# Interface variants of a minibinder against a Flavobacterium TlpA

The starting design was a helical minibinder of 93 residues, modelled against a TlpA family protein disulfide reductase from Flavobacterium. All structures and binding outcomes described here were computed, and none was measured.

Target sequence: MKRFFLLSLFFVILTSFKTGNNPFDTFVAQNKGKVILVDFWASWCKPCREELKKLPKFKKKFDGKDVVYVYISMDIEDAKWKKAIEEEGLTEDTHFLNYPIKGSEVLKGQSVGAIPRYMIIDKKGKLVNADAPHYGKDLAKEIEKYLAE

Starting design: SEAEKERKKWKKKVKELIKIVHKLLKKAGVDISKEKMEEIAEEKYKRFEIEPEPAVYLVVYQVLDEYGLDGVNEEIIMKLKKKFKKMKKREAQ

The two are predicted to dock like this:
Amino acid sequence: MKRFFLLSLFFVILTSFKTGNNPFDTFVAQNKGKVILVDFWASWCKPCREELKKLPKFKKKFDGKDVVYVYISMDIEDAKWKKAIEEEGLTEDTHFLNYPIKGSEVLKGQSVGAIPRYMIIDKKGKLVNADAPHYGKDLAKEIEKYLAE
Amino acid sequence: SEAEKERKKWKKKVKELIKIVHKLLKKAGVDISKEKMEEIAEEKYKRFEIEPEPAVYLVVYQVLDEYGLDGVNEEIIMKLKKKFKKMKKREAQ
Repeated sequence: MKRFFLLSLFFVILTSFKTGNNPFDTFVAQNKGKVILVDFWASWCKPCREELKKLPKFKKKFDGKDVVYVYISMDIEDAKWKKAIEEEGLTEDTHFLNYPIKGSEVLKGQSVGAIPRYMIIDKKGKLVNADAPHYGKDLAKEIEKYLAE
Repeated sequence: SEAEKERKKWKKKVKELIKIVHKLLKKAGVDISKEKMEEIAEEKYKRFEIEPEPAVYLVVYQVLDEYGLDGVNEEIIMKLKKKFKKMKKREAQ
């Protein structure tokens, strides 16, 4: 019963959301009601990889909360990108390459000139902080702010 | 020194890739010099110590963002990926 209900709900959600053709905008629409933390990185970005080491502890602060994590990579080559995802233990998370999603309406007007870079999208799917703090207490406070809204 | 040889090899490869990028960007209406793009690639190296190809892709991302050409990013990147793959095949033969 529960598994059949979840499959039915998943199918309905896929057919009910139409957000243009940008897959990042579709992801945001599917996660309305949750705060989305966007992590811009690349497999070759050493400071990004160091920040990702903090992520397991950071995620524990929000266990059972309406927070979703999404990773946008500046990589071009699939193999290095996918290998880095596995190395960082992120295979169960949602990932995008940056170049296919540049036409996103949610991220419109944003230039990611340097990485690591973090953004917060609120429960209504609105980009509310385009230059959020790195993983740590200040970022957690920002997320808690938008969780409470 | 070995470090100097590696940096010279790195710079030579970046210049080679930027020639390809420059031609493609010019066709897309972007009027930026090869020298400016080389300068941006050097900044990326100083920050990340990355290989030539990732550095040049990051140059392209920055240039397209600054020139307001976000809508053509995917097309340009895919064309560059194809051209760089072709070049790597020739070098391996």

The binder lay across a surface formed mostly of target loops. Its helix 2 and the following loop met target W44, C45 and I115. Helix 3 ran from target W44 past M74 and I76 to K102 and S111, while helix 4 covered target I76, Y99, P100 and K102. Each round made one edit to the current lead, initially the starting design, and was judged against it.

## The W44, Y99 and S111 regions of the target

Round 1 made the edit F48Y in helix 2, where the phenylalanine had rested against target W44, C45, P47 and I115. Following F48Y, predicted binding was greatly enhanced, and the variant became the current lead. The tyrosine kept these contacts except P47 and formed a hydrogen bond to the target I115 backbone, while binder R47 lost its own. The added hydroxyl probably let one side chain supply both aromatic packing and a polar anchor.

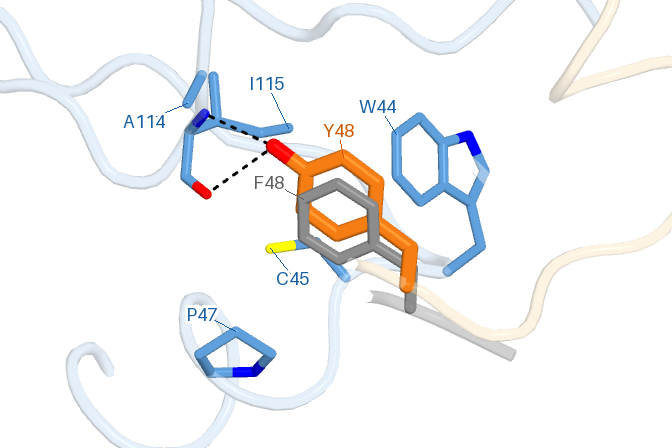
F48Y beside target W44, C45, P47 and I115, with the old side chain gray, the new one orange and target residues blue. Only one of the repeated predictions is pictured each time, with dashes for its possible hydrogen bonds; a bond that most other predictions lack is treated as absent in the text.

Round 2 introduced E74F in helix 4, at a glutamate lying against target Y99 and P100. Modelled binding went down, and the edit was dropped. The phenylalanine touched the same residues, so the contacts did not explain the loss.

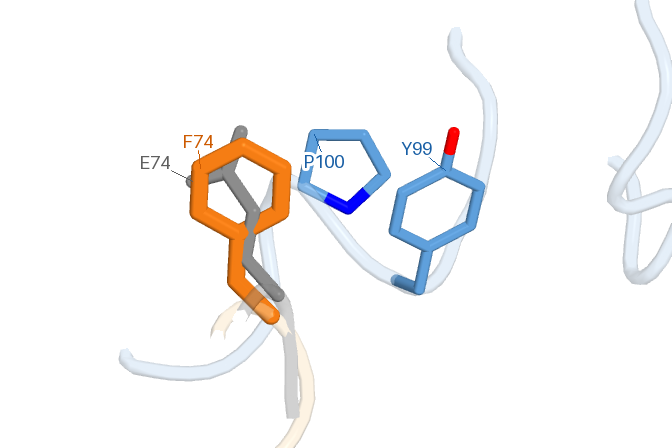
E74F with target Y99 and P100.

Round 3 tested D65Y in helix 3. The aspartate had formed a salt bridge with target K102, and had both touched and hydrogen-bonded to target S111. With D65Y in the binder, predicted affinity fell, so D65 stayed. The tyrosine lay against target Q110 and S111 without either polar interaction, suggesting that packing was a poor substitute for them.

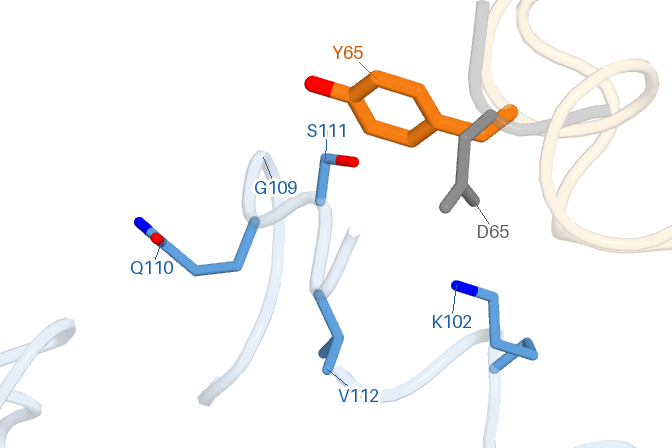
D65Y with target K102, Q110 and S111.

## Binder helix 2 and the adjoining loop

Round 4 made R47V, at an arginine that now rested on target A114. Computed binding was worse than that of the current lead, which was retained. The valine made no consistent target contact, probably because it was too short to reach.

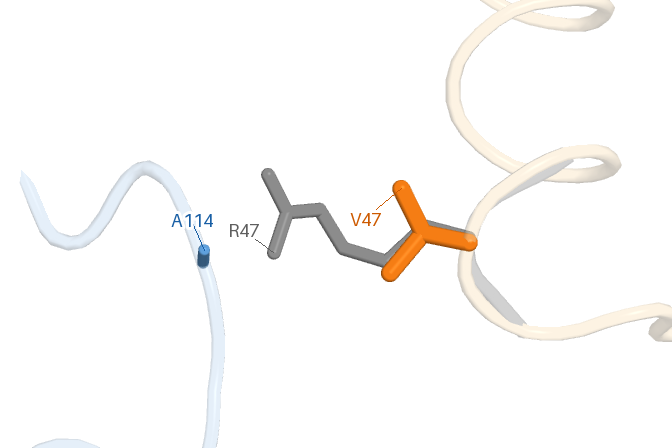
R47V with target A114.

Round 5 introduced K44L at a helix 2 lysine that only grazed target G113. The edit was predicted to be strongly unfavorable for binding and was discarded. The variant could not be placed reliably on the target, an effect that the lysine's faint contact did not account for.

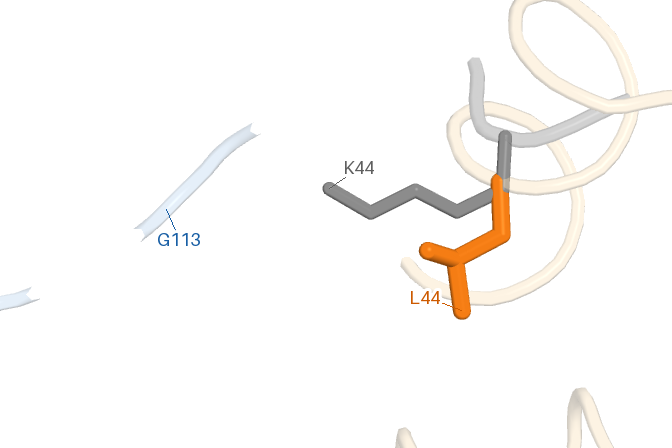
K44L with target G113.

Round 6 tested I50S in the loop, where the isoleucine leaned on target W44. Following I50S, predicted binding was reduced, and the current lead stood. The serine scarcely reached W44, so the likely cost was a loss of nonpolar cover for the indole ring.

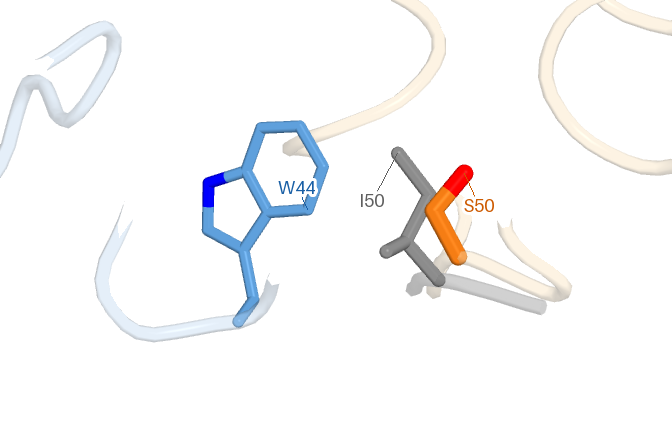
I50S with target W44.

Round 7 made Y48V, replacing the tyrosine that contacted target W44, C45 and I115 and hydrogen-bonded to the I115 backbone. Modelled binding went down sharply, and Y48 was kept. No dependable bound arrangement emerged. A small branched side chain presumably could neither fill the ring's space nor replace its hydrogen bond.

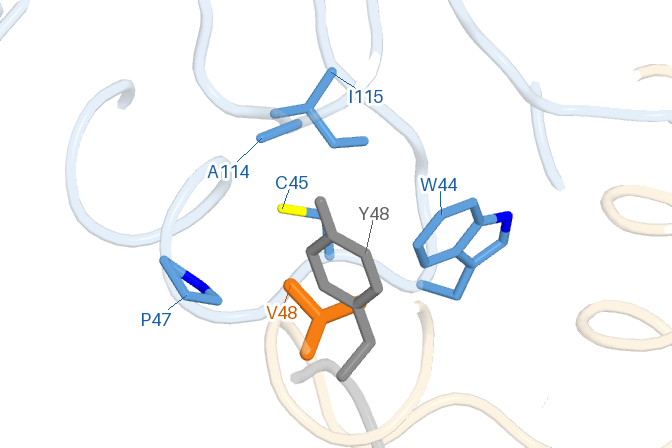
Y48V with target W44, C45, P47 and I115.

Round 8 returned to the isoleucine on target W44 with I50D. With aspartate there, predicted affinity fell, and the edit was set aside. Binder R47 regained its hydrogen bond to the target I115 backbone, but the aspartate only brushed W44. Together with the serine result, this suggested that small polar residues covered the tryptophan poorly.

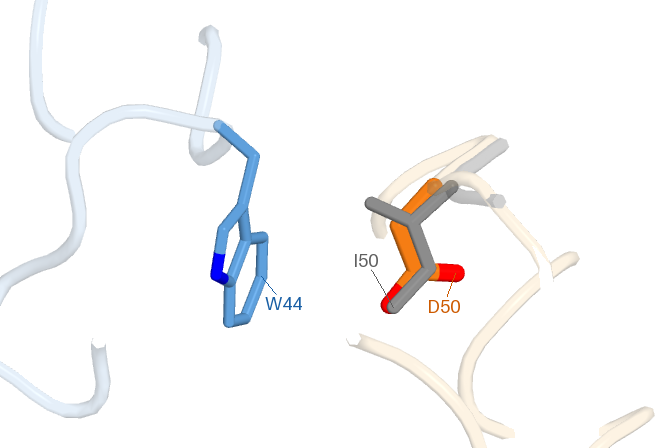
I50D with target W44.

## The M74, I76 and Y99 patch of the target

Round 9 introduced I77A in helix 4, where the isoleucine contacted target I76 and Y99. Computed binding was better than that of the current lead, and I77A was carried forward alongside F48Y. The alanine retained only the Y99 contact. Elsewhere, binder K81 gained a salt bridge with target D78, binder F84 reached target I76, and binder E53 no longer sat near the like charge of target E77. Binder Y61 gained contact with target K102, giving up target I76 and a hydrogen bond to the Y99 backbone. The smaller residue may have let the helices settle into a better overall fit.

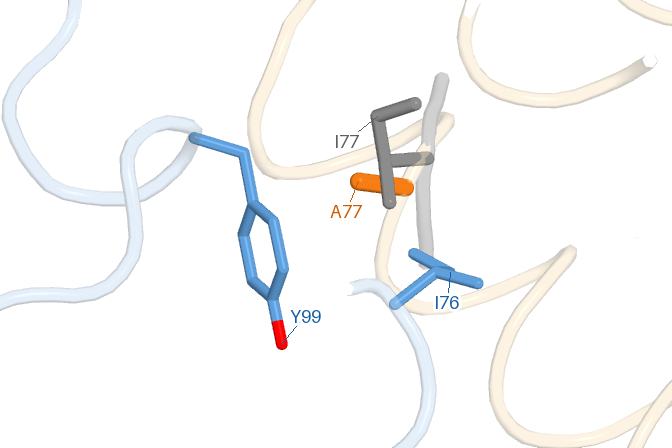
I77A with target I76 and Y99.

Round 10 tested L58I in helix 3, at a leucine seated against target W44 and M74. The edit was predicted to be highly unfavorable and was not kept. The model gave no trustworthy placement for the variant. Because the two residues are isomers, shape was the likely cause: isoleucine branches nearer the backbone and may have fitted neither the helix nor this patch as well.

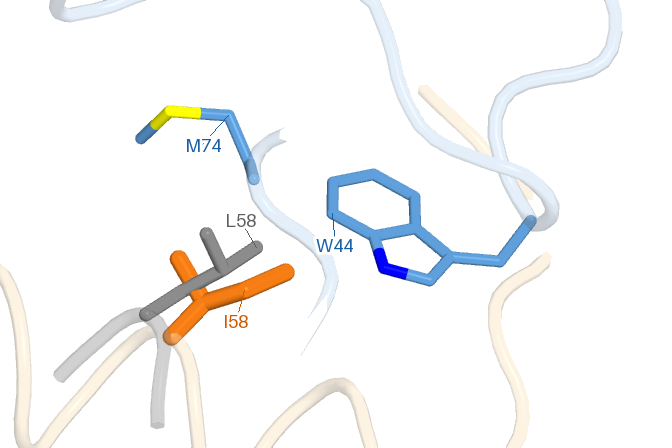
L58I with target W44 and M74.

## Around target K102, S111 and A114

Round 11 made D65H, at the aspartate that still paired with target K102 and hydrogen-bonded to target S111. Following this edit, predicted binding was reduced, leaving the current lead unchanged. The histidine touched S111 but made neither polar interaction. Binder Y57 gained contact with target M74, and binder Y61 a hydrogen bond to the target V112 backbone, apparently without making up the loss.

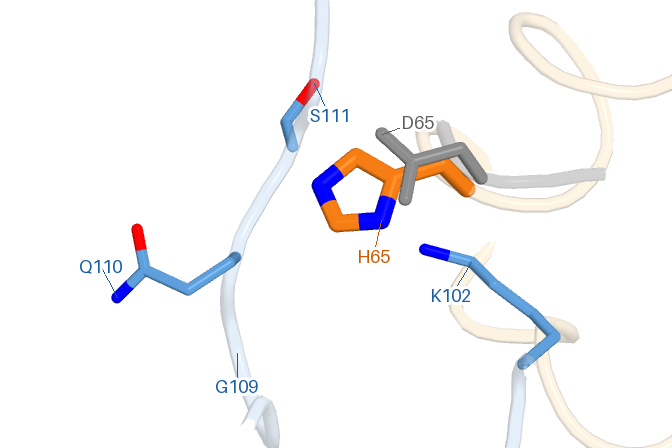
D65H with target K102, Q110 and S111.

Round 12 repeated D65Y, now in the presence of I77A, again replacing the partner of target K102 and S111. Modelled binding went down steeply, and the edit was again dropped. The tyrosine merely lay against S111, while binder Y61 bonded to the target V112 backbone. The missing polar interactions were a plausible cost in both backgrounds, though the contacts did not clearly explain the larger penalty here.

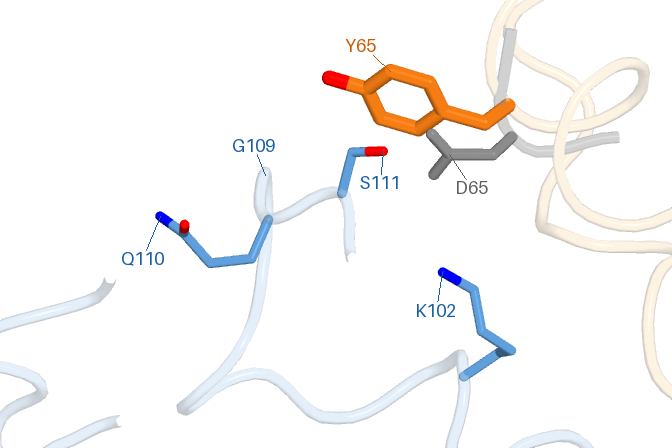
D65Y with target K102, G109, Q110 and S111.

Round 13 introduced R47L at the helix 2 arginine touching target A114. With leucine in its place, expected affinity fell, so R47 remained. Like valine, leucine had no lasting target contact, which suggested that arginine's reach mattered. Binder L80 gained contact with target I76, but binder D70 lost a salt bridge to target K102 and binder E74 lost contact with target P100.

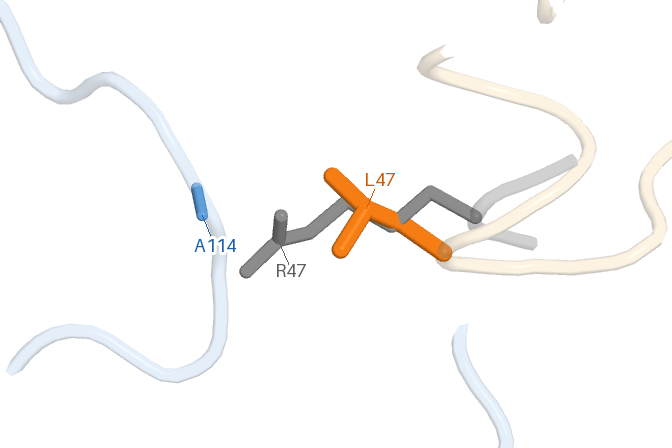
R47L with target A114.

Round 14 tested D65A, removing the carboxylate that engaged target K102 and S111. Computed binding was worse than that of the current lead, and the edit was discarded. The alanine hardly met S111, and binder Y61 again bonded to the target V112 backbone. Since small and large replacements alike fared worse, loss of the carboxylate's interactions was a likelier common cause than crowding.

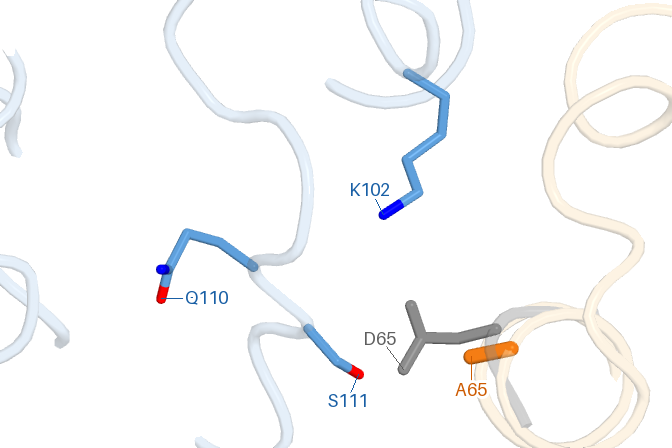
D65A with target K102, Q110 and S111.

## Along binder helix 4

Round 15 made N73L, at an asparagine lying against target K102. The edit was predicted to be favorable for binding and joined F48Y and I77A in the current lead. The leucine contacted target Y99 as well as K102, while binder Y61 gained a hydrogen bond to target K102 and binder K81 settled against target D78. A nonpolar side chain probably suited the tyrosine ring and the hydrocarbon stem of the lysine.

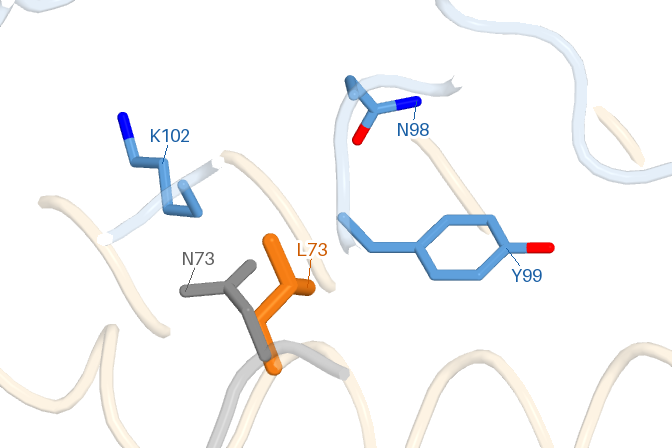
N73L with target N98, Y99 and K102.

Round 16 introduced F84Y, at the phenylalanine resting on target I76. Following F84Y, predicted binding was greatly reduced, and F84 was retained. The tyrosine left I76 to touch target E77 and hydrogen-bond to target K80. Binder Y57 exchanged packing on target N98 for M74 and Y99, binder D65 gained packing against target S111, and the Y61 and K81 gains of the previous round disappeared. The hydroxyl may have drawn the ring off its nonpolar partner and disturbed the wider fit.

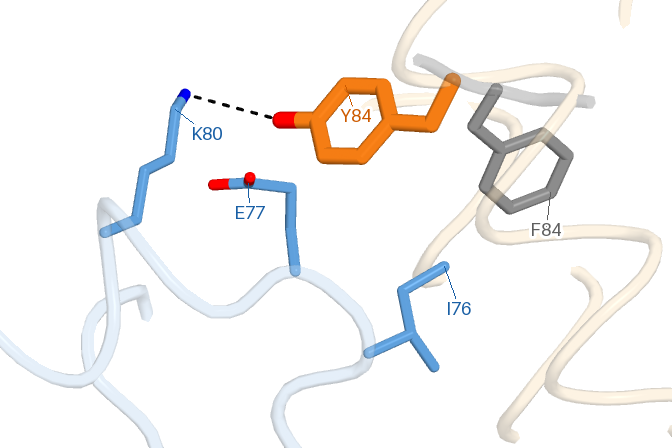
F84Y with target I76, E77 and K80.

## The interface as a whole

The best design of the series was F48Y/N73L/I77A. Its predicted binding was far better than that of the starting design, and its interface was modelled with confidence.

Final design: SEAEKERKKWKKKVKELIKIVHKLLKKAGVDISKEKMEEIAEEKYKRYEIEPEPAVYLVVYQVLDEYGLDGVLEEIAMKLKKKFKKMKKREAQ

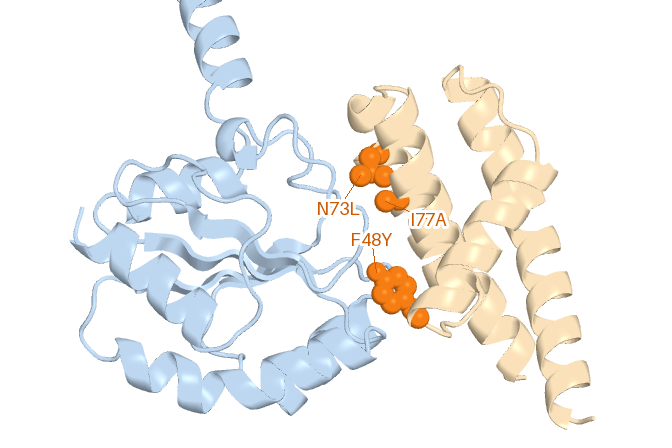
The final complex, with the target pale blue, the binder pale orange and the side chains of F48Y/N73L/I77A as orange spheres.

The predictions favored a binder that covered target W44 with a tyrosine at position 48, which also bonded to the target I115 backbone, a nonpolar isoleucine at 50 and a leucine at 58. They favored a long arginine at 47 to reach target A114, an aspartate at 65 to engage target K102 and S111, and, for unclear reasons, keeping binder K44 and E74. On helix 4, they preferred leucine at 73 against target Y99 and K102, a small alanine at 77, and phenylalanine at 84 against target I76. Binder Y57, Y61 and K81 also carried contacts but were never varied.

The edits most to be avoided, by prediction, were valine at 48, isoleucine at 58, leucine at 44, and tyrosine at 65 or 84. Small polar residues at 50, shorter aliphatic residues at 47, phenylalanine at 74 and the other replacements tried at 65 were also disfavored. The value of a chemical group depended on its surroundings: the same added hydroxyl greatly improved predicted binding at position 48 and greatly weakened it at 84.